# A helical minibinder against a Nematostella SCP domain

The starting design was an 82-residue minibinder that rested mainly two helices against its target, an SCP domain-containing protein from Nematostella vectensis (possibly one domain of the full protein). All structures and binding outcomes here were computed predictions, not experimental measurements.

Target sequence: MPPLKWDLGLQQAAETWVQHLHATRKLFADPNNKNMGESRYFNTSKSRKYLCVAAVDSWYFQIDKYAKRGYCSRPPYHGDYSIADFVQLMWKNTKDVGIAISGDYVVARFAPRGNIPGQVAANVNCPLLP

Starting binder: MKKSKKTEEGYKLLKSILKVLLNVTPVKDIIEYIFLIFKNKKILKNFYNALKDIAIEEGLDIKEVEKLFKKEMKKLEEEKKK

Folding the sequences together gives this model.
């Protein structure tokens, strides 16, 4: 897996959407997003100190469900809502990322987008945890 | 000499995520969070090695990384003795 590169365009797209989530106080997918991967996080902790780290940890932690379902050995056709963020984070063909924060909300945008039906087996390997 | 393909991919993923996070989070907060969540010494050593590698590549204060990890590791070891 090549390292993800920070992309200002993706960061700006994440900024636009995260400001909308903050303003509406709802956590939901951008209905106008056609081409980017998108992960979202709402902080329920009292402190925002670790906001972005907690967001990424929450997305990666979906590996627990992914592994318990046997998907590390037998990848699914598509990542459902409960594992989609892990699938995107691990997506081999994704090269770029941008993350933005507004209030208790975090949005990440990824390109090329992952979690394409039928392509999980080619793009996601379960890592050995450090 | 490199380990298995899965181990190397895991380490590369770890570094990639940490580099992304450093764009939006101070290294002190990343280290503190790691010790809130992970208690396994092998896992913590991999985070430490990844942050040191990033420091060489991108100019983090490697001495501050070492100091913060030593402080948190000492606290963890004292917790385990209880």
């Amino acid at each position: 897996m090549p390292p993800l590169k920070w992309d200002l365009g993706l960061q700006q797209a994440a900024e636009t959407w995260v400001q909308h989530l903050h303003a509406t106080r709802k956590l939901f997918a951008d209905p106008n997003n056609k081409n980017m991967g998108e992960s979202r996080y709402f902080n329920t902790s009292k402190s925002r100190k670790y906001l972005c780290v907690a967001a990424v940890d929450s997305w990666y932690f979906q590996i627990d469900k992914y592994a318990k379902r046997g998907y590390c050995s037998r990848p699914p056709y598509h990542g459902d809502y409960s594992i989609a963020d892990f699938v995107q984070l691990m997506w081999k063909n994704t090269k770029d990322v941008g993350i933005a924060i507004s209030g208790d909300y975090v949005v990440a945008r990824f390109a090329p987008r992952g979690n394409i039906p039928g392509q999980v087996a080619a793009n996601v390997n379960c890592p050995l945890l450090p | 000499m490199k380990k298995s393909k899965k181990t190397e991919e895991g380490y590369k993923l770890l570094k990639s995520i940490l580099k992304v996070l450093l764009n939006v989070t101070p290294v002190k907060d990343i280290i503190e969070y790691i010790f809130l969540i992970f208690k396994n010494k092998k896992i913590l050593k991999n985070f430490y090695n990844a942050l040191k590698d990033i420091a060489i590549e991108e100019g983090l204060d490697i001495k501050e990384v070492e100091k913060l990890f030593k402080k948190e590791m000492k606290k963890l070891e004292e917790e385990k003795k209880k």

Binder helix 1 laid Leu13, Val20, Leu21 and Val24 along a largely hydrophobic target surface that included Trp6, Cys52, Val53, Val56 and Met90. Helix 2 put Glu32 and Tyr33 against the target's Lys49 to Asp57 stretch, and helix 3 touched the target's last residue, Pro130. Each mutant was made from, and compared with, the best design so far, the incumbent. All substitutions were in the binder.

## The central helices

The first mutant combined Ile17Arg with Leu21Phe and was far inferior by the score. Arg17, replacing a residue with only marginal contacts, formed a salt bridge with target Asp57 and lay against Tyr60. Phe21 kept the leucine's contacts with target Val53 and Val56 but exchanged Cys52 for Asp57. The binder shifted, suggesting that the larger side chains did not fit the original arrangement.

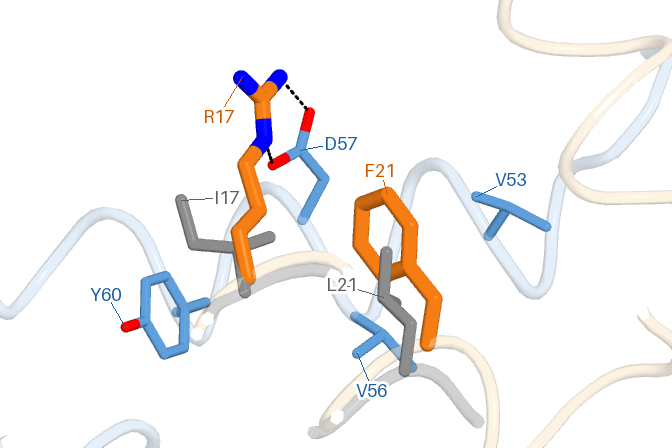
Leu21Phe and Ile17Arg near target Val53, Val56, Asp57 and Tyr60, with the old binder laid onto the new pose, old side chains gray, new ones orange and target residues blue. Only one of the repeated predictions is pictured each time, with dashes for its possible hydrogen bonds; the description keeps to bonds found in a majority of the models.

With Tyr33Ile, Ile37Val and Ile43Leu, the modelled interface deteriorated sharply. No reliable placement of the binder emerged. Tyr33 had covered target Tyr50, Val53, Ala54 and Asp57 and hydrogen-bonded to the aspartate. Isoleucine has neither a ring nor a polar group, which made it a plausible, unproven culprit.

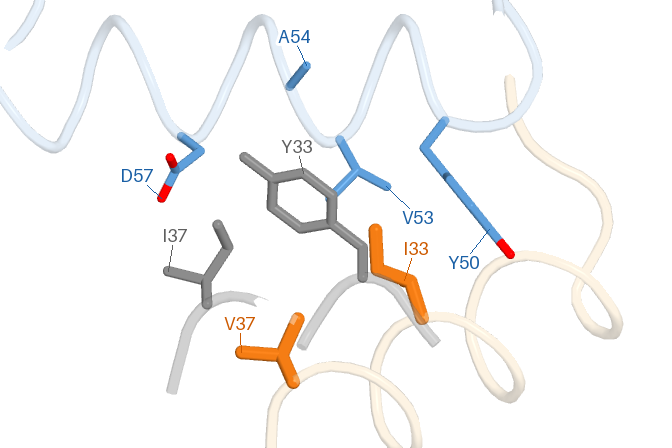
Tyr33Ile and Ile37Val, with target Tyr50, Val53, Ala54 and Asp57.

Asn23Ile, Tyr33His and Ile43Val together were predicted to be very harmful. The original residues had touched target Trp6, the Tyr50 to Asp57 patch and Pro130, respectively. The mutant could not be placed with confidence, so no new contacts were available to apportion blame.

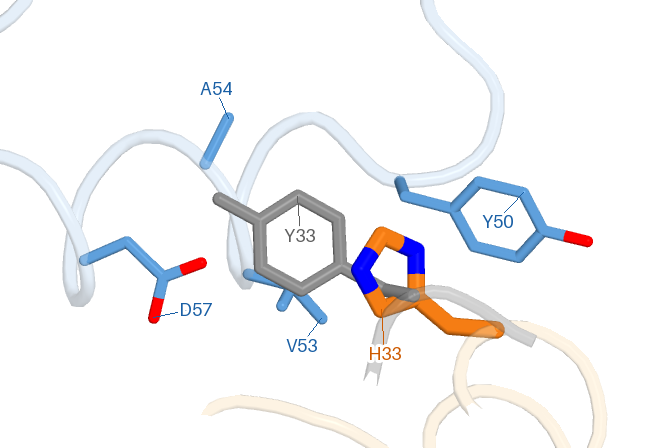
Tyr33His beside target Tyr50, Val53, Ala54 and Asp57.

Next came Tyr11Phe with Leu13Arg, and the modelled interface improved. Leu13 had made only nonpolar contacts, with target Met1, Tyr60, Met90 and Pro127. In a shifted pose, Arg13 lay along target Leu4 and Met90 and hydrogen-bonded to the backbone of Leu89, Trp91 and Thr94. Arginine suits such a site, offering a long aliphatic stem and a tip that can donate to several carbonyls. Phe11 met target Pro127 and Leu128, where the tyrosine had no consistent partner. Either change could have contributed, and both were carried forward.

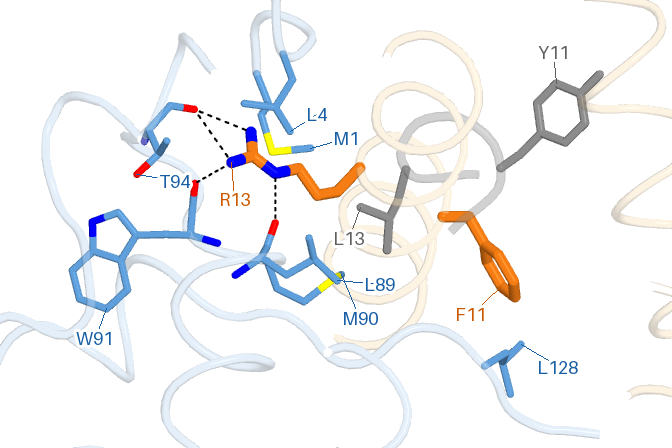
Leu13Arg and Tyr11Phe among target Leu4, Leu89, Met90, Trp91, Thr94 and Leu128.

A mutant carrying Lys6Gln, Ile30Val and Tyr33Phe was inferior by the score. Gln6 still touched target Asn125, and position 30 still only grazed target Val53. Phe33 preserved the tyrosine's packing but could not hydrogen-bond to target Asp57, the likeliest cost.

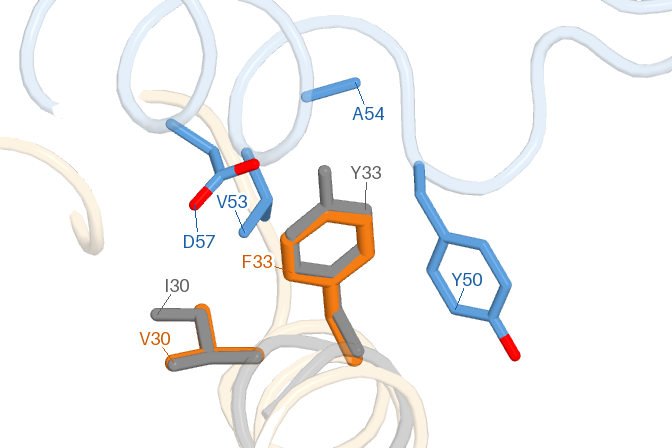
Tyr33Phe and Ile30Val near target Tyr50, Val53, Ala54 and Asp57.

Pairing Phe11Glu with Thr25Ile was predicted to be harmful. Glu11 stayed against target Pro127 but traded packing on Leu128 for a backbone hydrogen bond. Ile25 added target Cys52 to the threonine's Val53 contact, while binder Leu21 lost both. The bulkier loop residue may simply have displaced a useful neighbor.

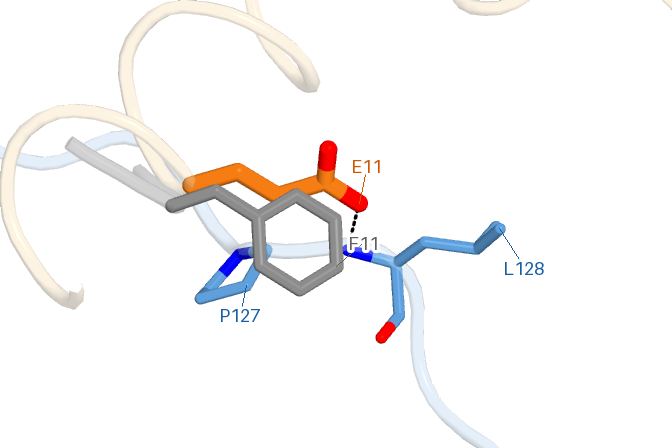
Phe11Glu beside target Pro127 and Leu128.

The modelled interface deteriorated badly with Leu21Ile and Leu36Val. Of the leucine's partners, target Cys52, Val53 and Val56, Ile21 retained only Val56, and Val36 no longer reached target Tyr50. Both replacements branch closer to the backbone, so hydrophobicity apparently could not compensate for lost reach and altered shape.

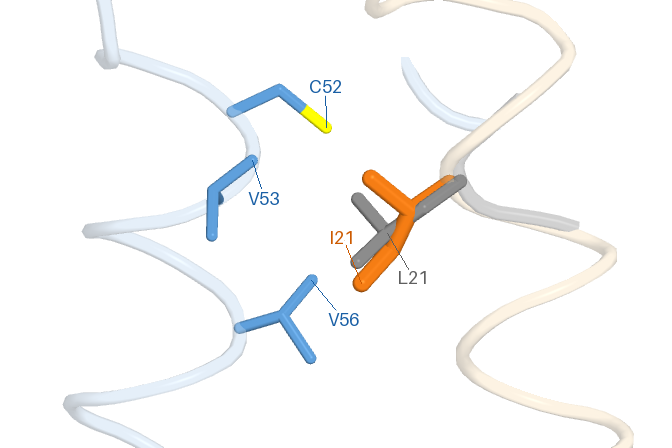
Leu21Ile facing target Cys52, Val53 and Val56.

Glu9Met, Leu21Arg and Ile37Asn gave a mutant that was far inferior by the score. It had no dependable pose. The substitutions removed Glu9's hydrogen bond to target Asn125, put a charge at Leu21's nonpolar site, and made position 37 polar where it had touched target Phe61. Any of these could have mattered.

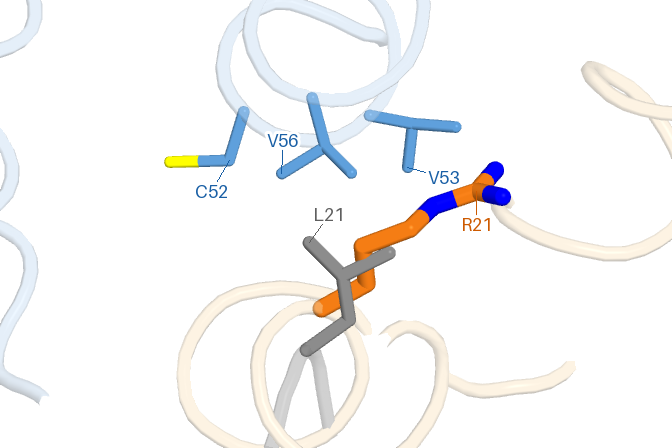
Leu21Arg near target Cys52, Val53 and Val56, with the mutant laid onto the earlier design's pose.

## The flanks of helix 1 and the face of helix 2

When Phe11His was combined with Ile17Met, the modelled interface deteriorated. Met17 added target Leu4 and Val56 to the isoleucine's Leu89 contact. His11 hydrogen-bonded to the backbone of target Pro127 but left Leu128. As with glutamate, a polar residue at position 11 may have been a poor exchange for phenylalanine, although neither was tested alone.

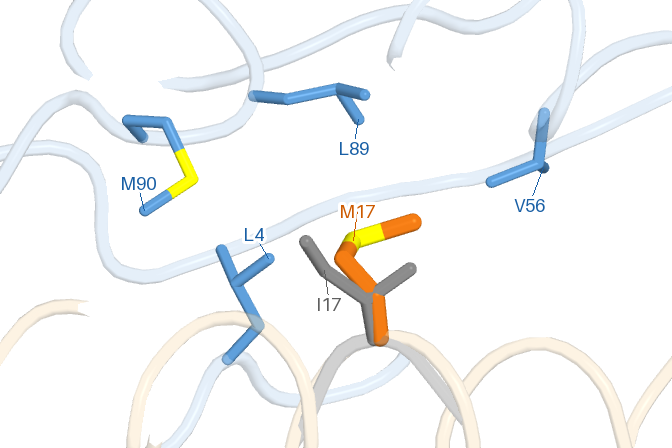
Ile17Met among target Leu4, Val56, Leu89 and Met90.

Val24Ala, Ile30Asn and Leu36Val were jointly predicted to be very harmful. The binder's position became uncertain. Val24 had touched target Trp6 and Cys52, Leu36 had touched Tyr50, and Ile30 had skimmed Val53. Removing nonpolar bulk from all these sites probably left too little to seat the helices.

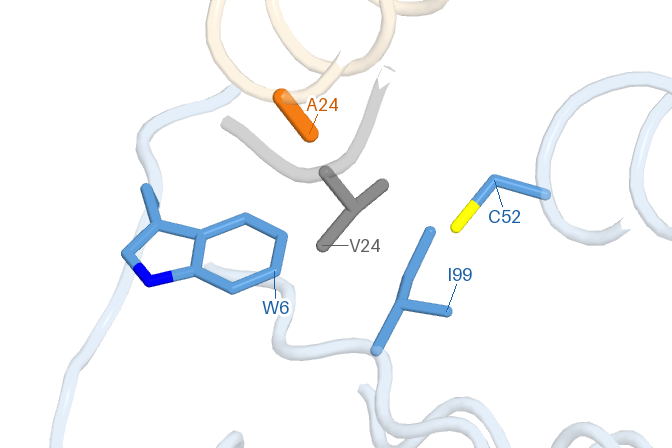
Val24Ala near target Trp6, Cys52 and Ile99.

The combination of Leu14Lys, Asn23Gln and Tyr33His was much inferior by the score. Lys14 hydrogen-bonded to target Tyr60, which the leucine had also touched, but lost Pro127. Gln23 drew away from target Trp6. His33 reached only target Tyr50 and Val53, missing Asp57, and binder Asp29 lost its salt bridge to target Lys49. The losses were too scattered to assign to one substitution.

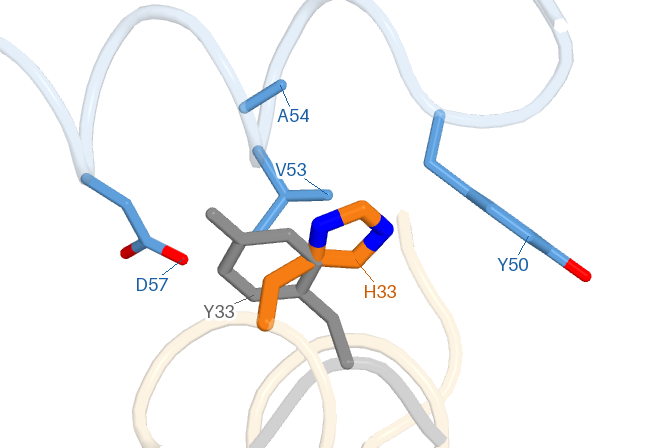
Tyr33His with target Tyr50, Val53, Ala54 and Asp57.

Glu9Tyr with Glu32Phe was predicted to be harmful. Tyr9 gave up the hydrogen bond to target Asn125, but touched Met1 and Lys92 and bonded to the Met90 backbone. Phe32 still lay on target Tyr50, without the glutamate's hydrogen bond to it or salt bridge to Lys49. Those polar interactions may have been worth more than the added aromatic surface.

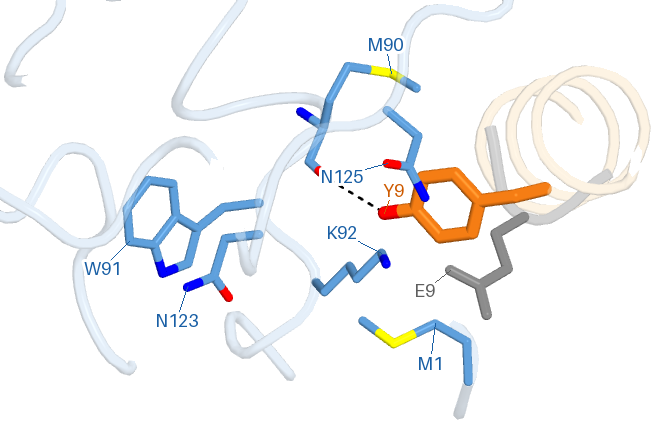
Glu9Tyr among target Met1, Met90, Trp91, Lys92 and Asn125.

Tyr33His on its own was superior by the score and joined the incumbent. Here histidine kept the tyrosine's packing on target Tyr50, Val53, Ala54 and Asp57, along with the hydrogen bond to Asp57. Binder Ile30 settled onto target Val53, and binder Phe38 reached Asp57 and Tyr60, although Phe11 and Asn23 each lost a contact. A smaller ring that could still donate a hydrogen bond probably let helix 2 sit closer. The earlier His33 mutants thus appeared to have suffered from their accompanying substitutions.

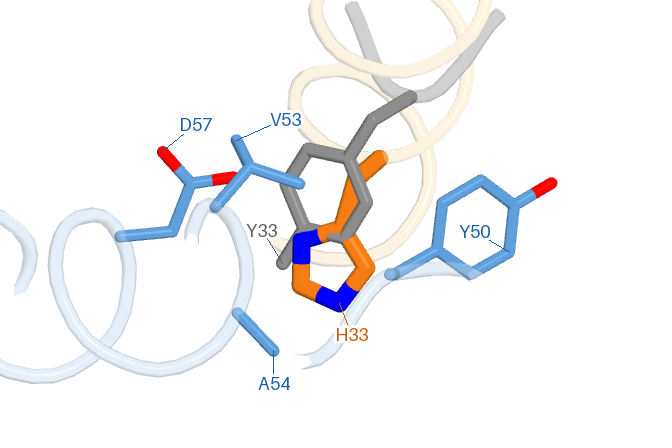
Tyr33His against target Tyr50, Val53, Ala54 and Asp57.

## The target's C-terminal tail and neighboring sites

With Thr7Gln, Ile37Val and Phe38Met, the modelled interface improved. Thr7 had touched target Pro127 and Leu129; the longer Gln7 added Leu128 and a hydrogen bond to the Pro127 backbone. Val37 and Met38 both kept target Phe61 and withdrew from Asp57, and Met38 also exchanged Tyr60 for Asp64. Nearby, binder Ile34 gained target Phe61 and binder Asn40 hydrogen-bonded to Asp64. The credit could not be divided, and all three substitutions were carried forward.

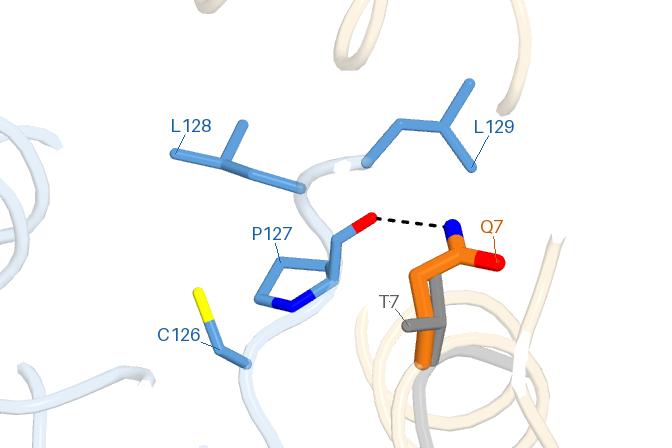
Thr7Gln along target Cys126, Pro127, Leu128 and Leu129.

Lys6His, Arg13Met and Glu32Tyr made a mutant far inferior by the score. His6 added a hydrogen bond to target Asn125. Met13, however, kept only target Met90 and lost all the arginine's backbone hydrogen bonds, while Tyr32 had no lasting contact with target Lys49 or Tyr50. Removing polar anchors from both helices probably outweighed the gain.

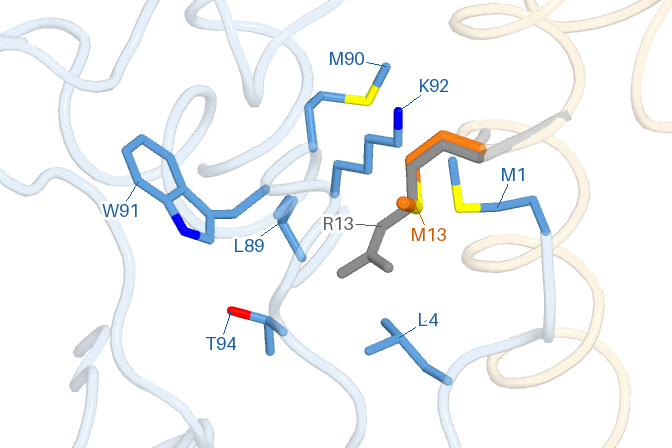
Arg13Met near target Met1, Leu4, Leu89, Met90, Trp91 and Thr94.

The single substitution Lys6Trp was predicted to be harmful. The indole added target Cys72 and Cys126 to the lysine's Asn125 contact, but the binder's Met1 and Lys3 lost target Pro130 and Leu129. The large ring may have disturbed how the binder's N-terminus met the target's tail.

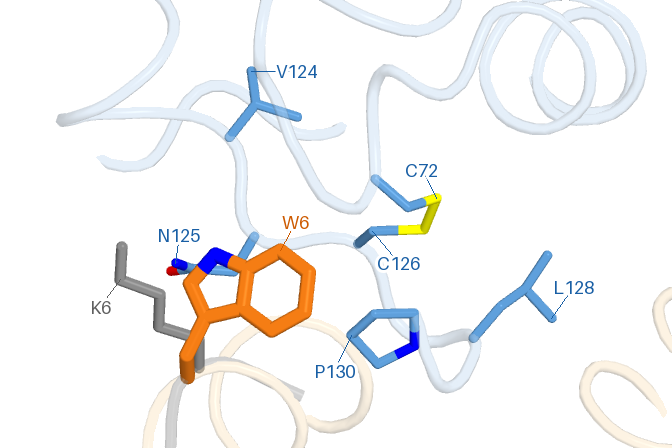
Lys6Trp near target Cys72, Asn125, Cys126, Leu128 and Pro130.

Under Gln7Trp and Leu14Ile, the modelled interface deteriorated severely. Trp7 reproduced the glutamine's contacts, and Ile14 added target Met90 and Pro127 to Tyr60, so the local contacts did not explain the result. Further away, contacts were both gained and lost, with binder Leu21 and Ile30 leaving target Val53.

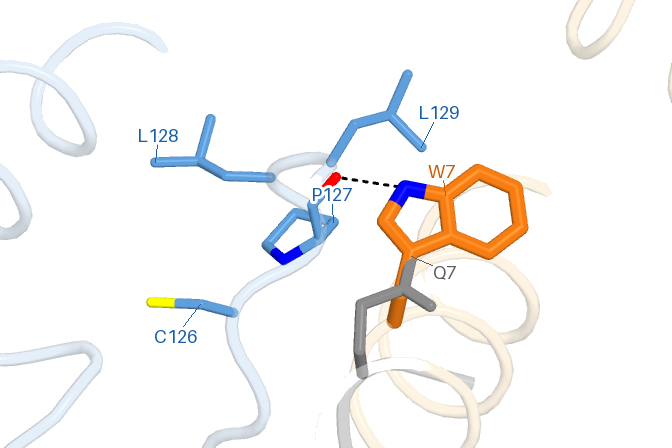
Gln7Trp along target Cys126, Pro127, Leu128 and Leu129.

Leu14Val together with His33Lys was predicted to be strongly harmful. Val14 gained the same partners as Ile14. Lys33 bonded to the backbone of target Lys49 and kept Val53, but abandoned Tyr50, Ala54 and Asp57. Binder Glu32 also lost its salt bridge, and binder Leu36 left target Tyr50. A flexible chain seemed unable to replace the ring, though Val14 may have shared the blame.

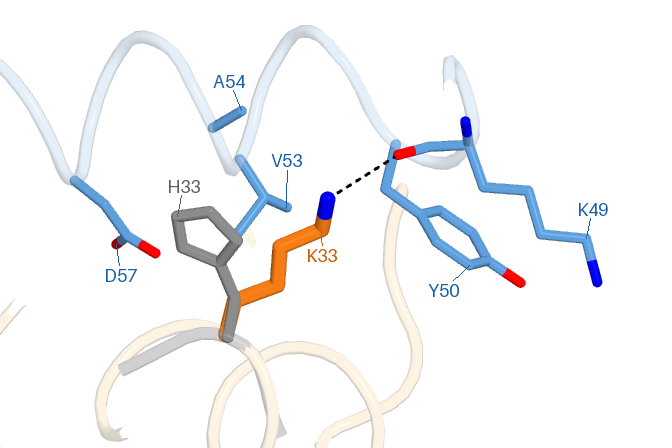
His33Lys near target Lys49, Tyr50, Val53, Ala54 and Asp57.

## The whole interface

The best design carried Thr7Gln, Tyr11Phe, Leu13Arg, Tyr33His, Ile37Val and Phe38Met. It was far superior to the start by the score, and its interface was predicted with confidence. Helix 3 now also lay against target Tyr60, Phe61, Ile63, Asp64 and the tail, while binder Phe11 no longer made steady contact.

Final binder: MKKSKKQEEGFKRLKSILKVLLNVTPVKDIIEHIFLVMKNKKILKNFYNALKDIAIEEGLDIKEVEKLFKKEMKKLEEEKKK

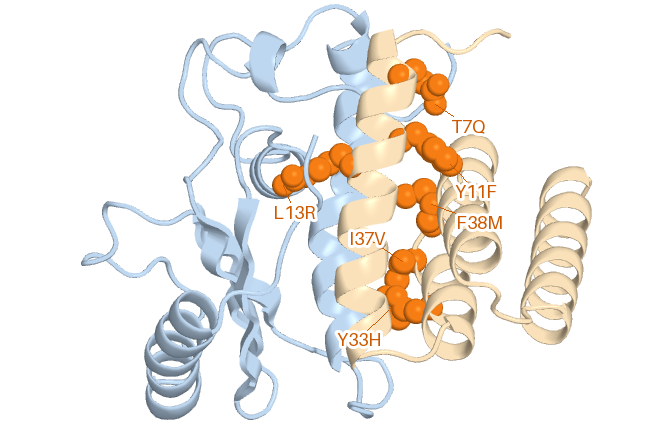
The final complex, with the target pale blue, the binder pale orange and side chains that differ from the start as orange spheres.

The predictions favored a nonpolar center held between well-placed polar anchors, although most evidence came from combined substitutions. On binder helix 1, that meant Arg13 reaching the backbone of target Leu89, Trp91 and Thr94, and Gln7 bonding to the tail at Pro127. It also meant aliphatic residues at 20, 21 and 24 over target Trp6, Cys52, Val53 and Val56. Leucine was preferred at 21, and at 14 against target Tyr60, since every mutant replacing either fared much worse.

On helix 2, the models favored Glu32 for target Lys49 and Tyr50, a compact hydrogen-bonding ring at 33 for Asp57, and Leu36 long enough to reach Tyr50. Nonpolar residues at 34, 37 and 38 covered target Phe61. The changes to avoid, on these predictions, were tryptophan at 6, polar residues at 11, charged or β-branched residues at 14 and 21, and trading the anchors at 13, 32 or 33 for hydrophobic side chains.